Scientist: Which surface does the binder cover? The target is a transcriptional regulator from Natrialbaceae: MSRERIEREVLKALAAQAPLHVMDLSNIITEHPVSVDLACARLHKQNQTFPVGRGVYDVTDRGWRRLEALDDGQQESSRLEG

The starting design is an 86-residue minibinder: SEEEKEELKREIKRFAELAADKARLERGEDDEEVNRIAEALAKVDSMSDEETYEVFKEAFEIVKDVLSPKDRKRLEEAIEKFKELI

Computed backbone of the complex, before any changes:
Amino acid sequence: MSRERIEREVLKALAAQAPLHVMDLSNIITEHPVSVDLACARLHKQNQTFPVGRGVYDVTDRGWRRLEALDDGQQESSRLEG
Amino acid sequence: SEEEKEELKREIKRFAELAADKARLERGEDDEEVNRIAEALAKVDSMSDEETYEVFKEAFEIVKDVLSPKDRKRLEEAIEKFKELI
């Protein structure tokens, strides 16, 4: 699974159930715990997640916007010109 | 190989640290056994390979009950492979 796909799955899981520990995220998205940990670290550097405890994450406002943009990317503003 | 051993050591260290963090969430932040192995794990980079292996084995025994069956197998197999490379 690509790094971007893991990051998207992490954001989706956190949006639904945050805060979550990396080990719980790993079980939810069915990826190796170390791979999920790396994804959480990358998202944190991008200010899309933030830690609320050791190995426990939640989603920032920016992370929410990334997830919404991915969901709306195909239909973004198709009829909202003005 | 030496590079394979180093990569595996890093993987096991991080995996065991994550498991210890979860064990603290389930058993309490004051759990003496979990806190002791978490401190030992943080120091494996300054240990011999033999000492590192012993820390990994003990960490597994302390945290295995908080791991899913799949993660328990993953960690156990990684530790066994590390033993073969040292």

Colleague: It covers a mostly helical patch of the target, running from H21 to D37, along with the nearby loop residue R54. The binder meets it mainly with helices 1 and 4. All the structures and outcomes here are computed, and none is measured.

Scientist: Estimate whether A19→K improves, impairs or maintains binding.

Colleague: It likely impairs it severely. A19, in helix 1, only grazes target M23, and with lysine no reliable complex emerges. Perhaps a long, charged side chain has no room there.

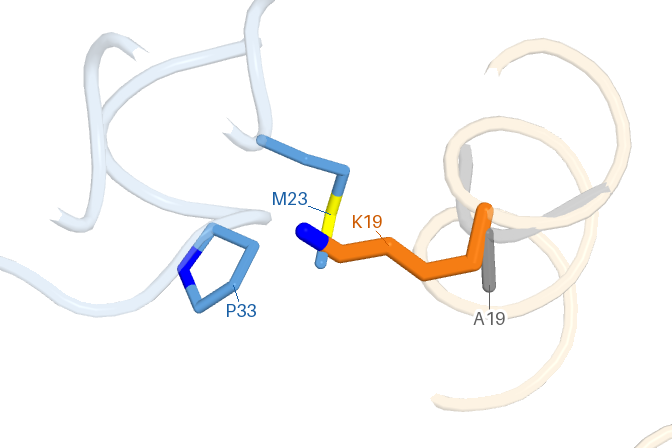
A19→K laid onto the parent's pose near target M23 and P33, with the old side chain gray, the new one orange and target residues blue. These views use one predicted model apiece and draw its polar contacts as dashes; only those that persist from model to model count as bonds in the text.

Scientist: Is L18→M better, worse or the same as the parent, our best design so far?

Colleague: Far worse, by prediction. L18 nestles against target V22, M23, P33 and D37, while the mutant finds no convincing pose. Methionine is also hydrophobic, so leucine's branched shape may be what matters.

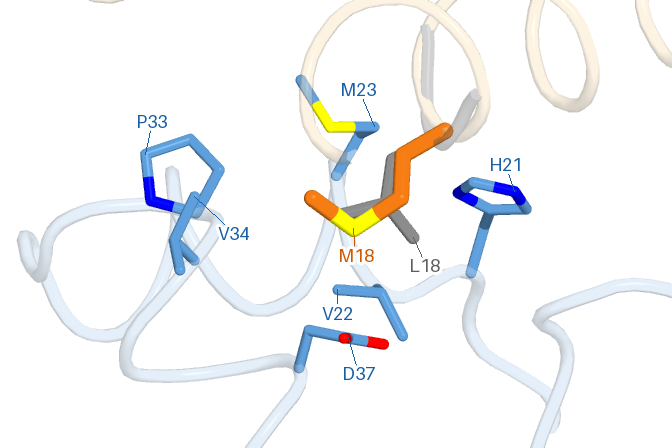
L18→M among target V22, M23, P33 and D37.

Scientist: Can I order L25→Q without worrying about losing binding?

Colleague: No, binding likely drops. L25, in helix 1, rests against target H21. Glutamine trades that for a hydrogen bond to the backbone of target R54, and binder R74 gains one to the backbone of target E31. Apparently these don't repay the lost packing.

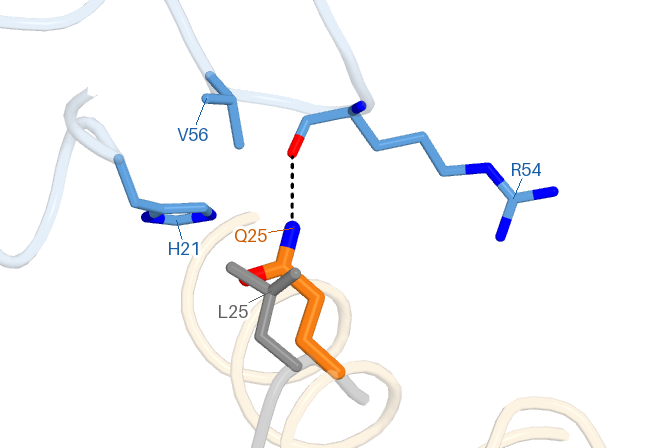
L25→Q with target H21, R54 and V56.

Scientist: Would K22→Y bind less well than the parent?

Colleague: No, it is predicted to bind far better, and it becomes the parent. K22, in helix 1, touches target H21 and forms a salt bridge with D24. Tyrosine lies against target H21, M23 and D24, and hydrogen-bonds to D24. The ring probably buries more surface while preserving a polar link.

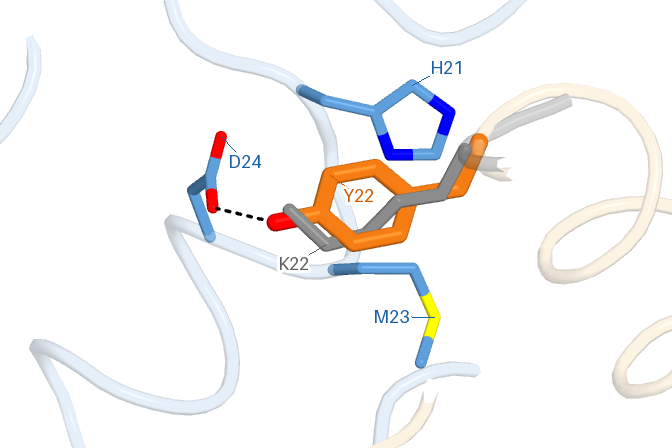
K22→Y beside target H21, M23 and D24.

Scientist: Is E11→Q expected to keep, gain or lose binding?

Colleague: Likely to keep it, so the parent stands. E11, early in helix 1, leans on target H32, whereas glutamine just brushes target V34. Neither the charge nor that contact seems essential.

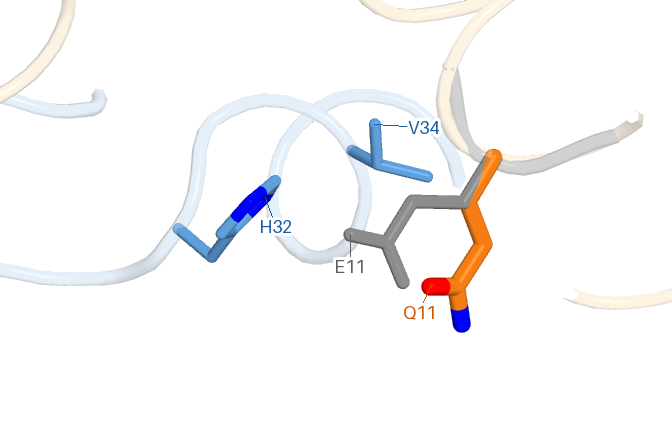
E11→Q near target H32 and V34.

Scientist: If we introduce D71→Y, should we expect improvement?

Colleague: No, expect a steep decline. D71, in helix 4, sits against target M23 and P33. Tyrosine keeps P33, reaches N27 and S26, and hydrogen-bonds to the S26 backbone. But it leaves M23, and binder R74 comes off target H32, suggesting that the bulky ring unsettles this helix's fit.

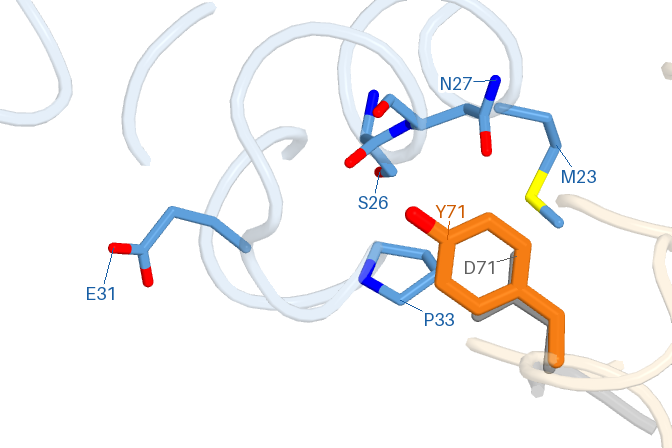
D71→Y with target M23, S26, N27 and P33.

Scientist: What is your estimate for L25→F?

Colleague: It likely impairs binding greatly. Phenylalanine meets target V56 instead of H21. Both replacements for L25 give up that histidine, which hints that the contact counts for more than hydrophobicity alone.

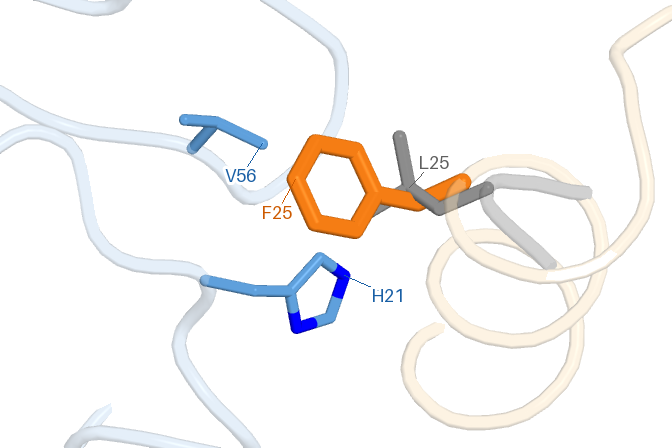
L25→F near target H21 and V56.

Scientist: Does L67→F come out better, worse or the same?

Colleague: Much worse in the prediction. L67, in the loop before helix 4, hardly reaches target M23. Phenylalanine makes fuller contact, but binder D71 loses its own with M23, so the ring may be crowding the site.

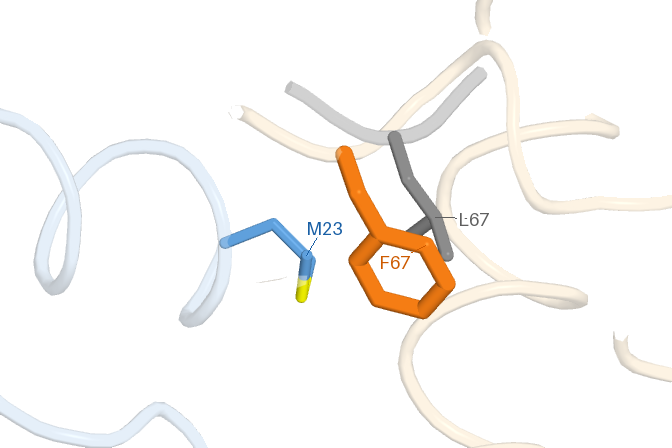
L67→F beside target M23.

Scientist: Could I order D21→R without risking binding?

Colleague: No, binding likely falls sharply. D21, in helix 1, lies against target R54 and forms a salt bridge with it. The mutant has no dependable pose, plausibly because arginine turns attraction into repulsion.

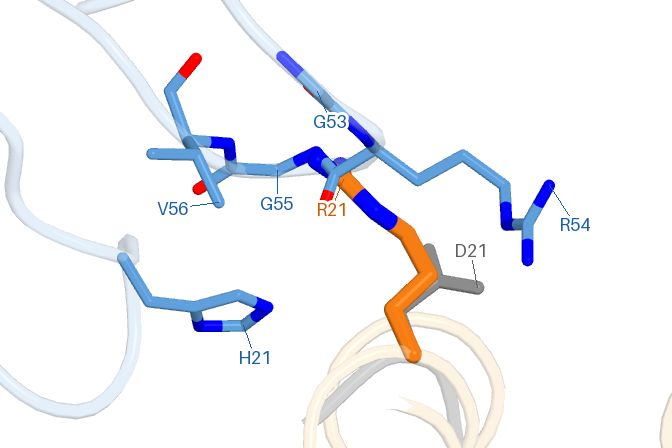
D21→R laid onto the parent's pose near target H21, R54 and V56.

Scientist: Would R74→Q bind less well?

Colleague: Yes, far less well, as modelled. R74, in helix 4, presses against target H32. The shorter glutamine only skims target H32 and P33, and binder D71 loses P33. Arginine's reach may help seat this helix.

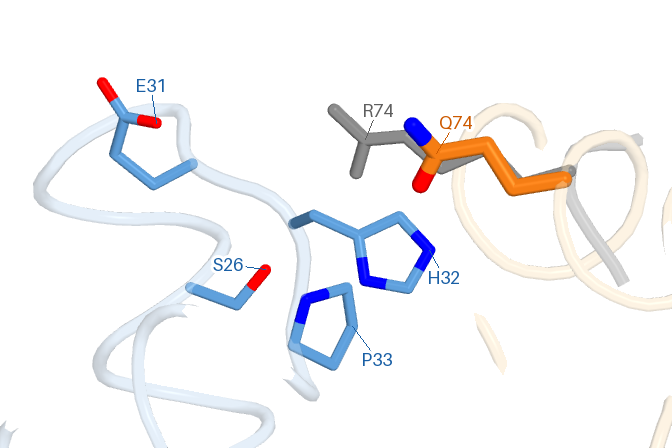
R74→Q near target H32 and P33.

Scientist: Should R24→L keep, gain or lose binding?

Colleague: Likely keep it, leaving the parent unchanged. R24, in helix 1, puts a positive charge beside target R54, and leucine makes only glancing contact there. Removing the like charge brings no evident benefit, so the repulsion may be mild.

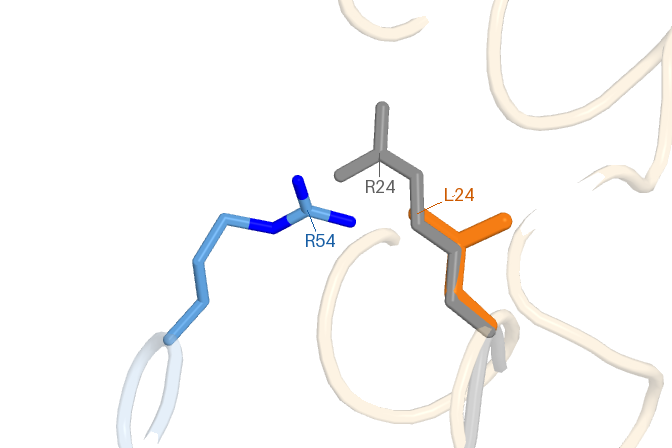
R24→L next to target R54.

Scientist: With R14→N, should we expect improvement?

Colleague: No, expect a decline. R14, in helix 1, forms a salt bridge with target D37. Asparagine touches target V34 but is short and neutral, and the missing bridge probably accounts for the drop.

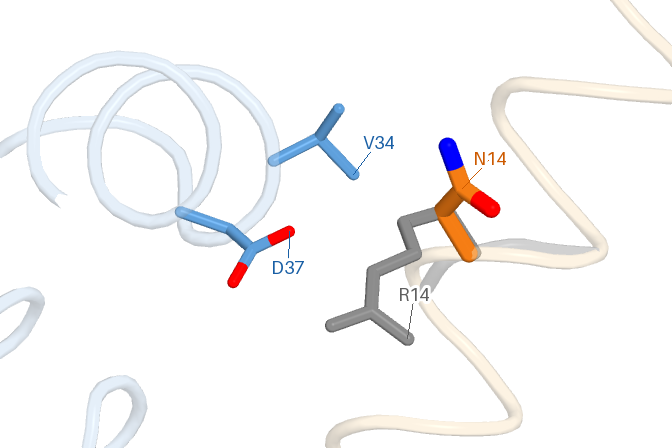
R14→N with target V34 and D37.

Scientist: Estimate the effect of D71→N.

Colleague: It likely improves binding, and joins Y22 in the new parent. Asparagine retains aspartate's contacts with target M23 and P33 and adds hydrogen bonds to target S26 and N27. Its amide can donate as well as accept hydrogen bonds, seemingly without the disruption that tyrosine causes.

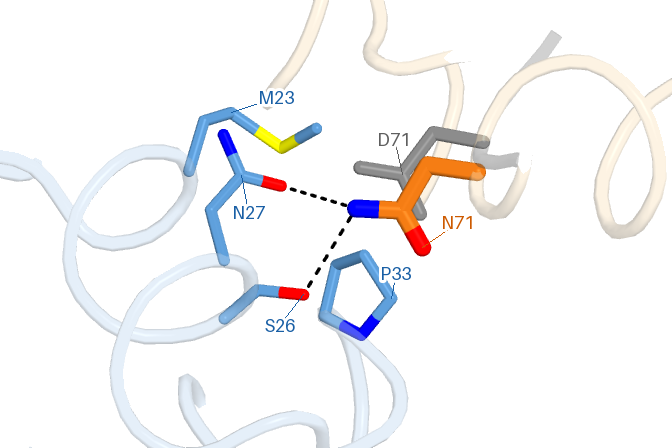
D71→N among target M23, S26, N27 and P33.

Scientist: Is V63→T better, worse or the same?

Colleague: Predicted to be about the same, so the mutation isn't kept. Neither residue at this helix 3 position touches the target consistently. Binder R14 loses contact with target V34, at no apparent cost.

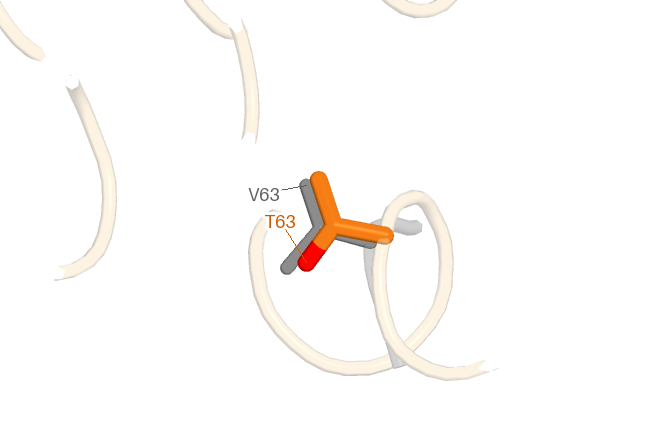
V63→T, with no target residue close enough to draw.

Scientist: Can I order R24→E without losing binding?

Colleague: Yes, binding is predicted to hold steady, and the parent stays. Glutamate replaces the like-charge pairing with a salt bridge to target R54, but E29, in a binder loop, loses its bridge to that arginine. The mutation may simply exchange one partner for another.

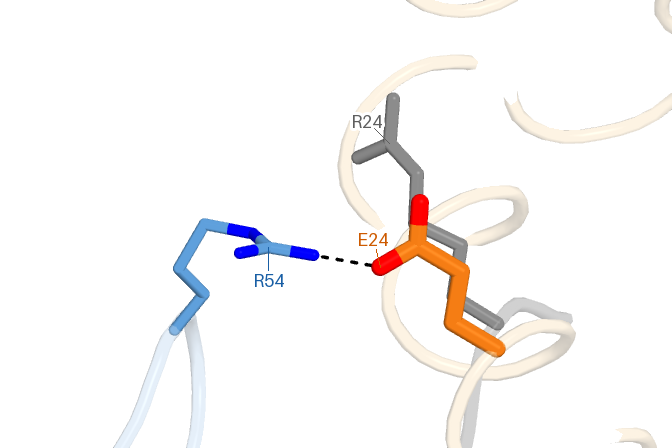
R24→E next to target R54.

Scientist: Would L67→Y bind less well than the parent?

Colleague: Yes, the prediction is much poorer. Tyrosine settles against target M23, which leucine scarcely meets, and no loss shows elsewhere. The contacts don't explain this, though both aromatic rings fare badly here.

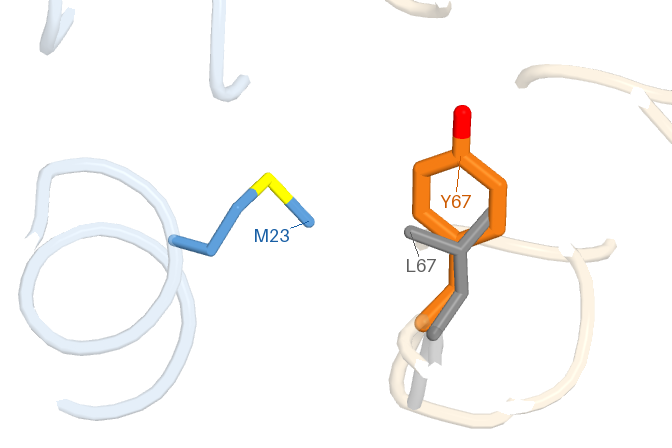
L67→Y beside target M23.

Scientist: Is Y22→I expected to keep, gain or lose binding?

Colleague: Likely to lose a great deal. Isoleucine still touches target H21 and M23, but gives up both the packing and the hydrogen bond with target D24. Alongside the lysine result, this suggests the position needs both broad contact and a polar tip.

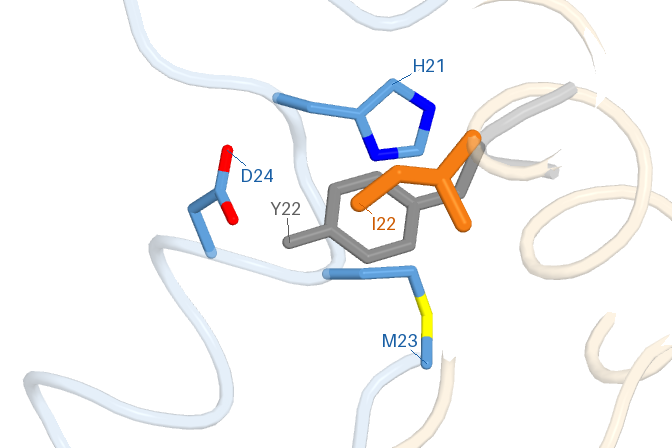
Y22→I with target H21, M23 and D24.

Scientist: Which design is best overall?

Colleague: The one carrying K22→Y and D71→N, which is predicted to bind far better than the start, with a confidently modelled interface: SEEEKEELKREIKRFAELAADYARLERGEDDEEVNRIAEALAKVDSMSDEETYEVFKEAFEIVKDVLSPKNRKRLEEAIEKFKELI

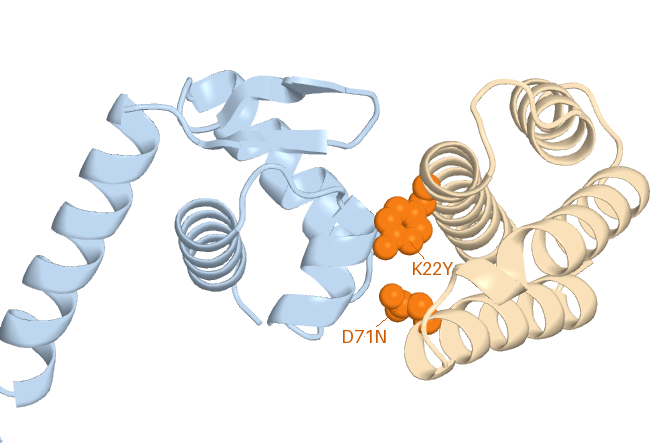
The whole final complex, with the target pale blue, the binder pale orange and side chains that differ from the start as orange spheres.

Scientist: What does this target want from a binder?

Colleague: The predictions favor a close fit around the target's M23 and P33, bordered by matched polar groups. In helix 1, they favor leucine at 18, a small residue at 19, tyrosine at 22 reaching target D24, and leucine at 25 against target H21. Binder F15 covers target H32, P33 and V34, though no mutant tests it. The favored charge pairs are binder R14 with target D37 and binder D21 with target R54. In helix 4, they favor a compact amide at 71 for target S26 and N27, and arginine at 74 against target H32.

Binder positions 11, 24 and 63 tolerate the mutations tried. The predictions argue against aromatic rings at 25, 67 and 71, positive charges at 19 and 21, methionine at 18, and shorter neutral side chains at 14 and 74. New contacts look most useful when they leave the existing packing in place.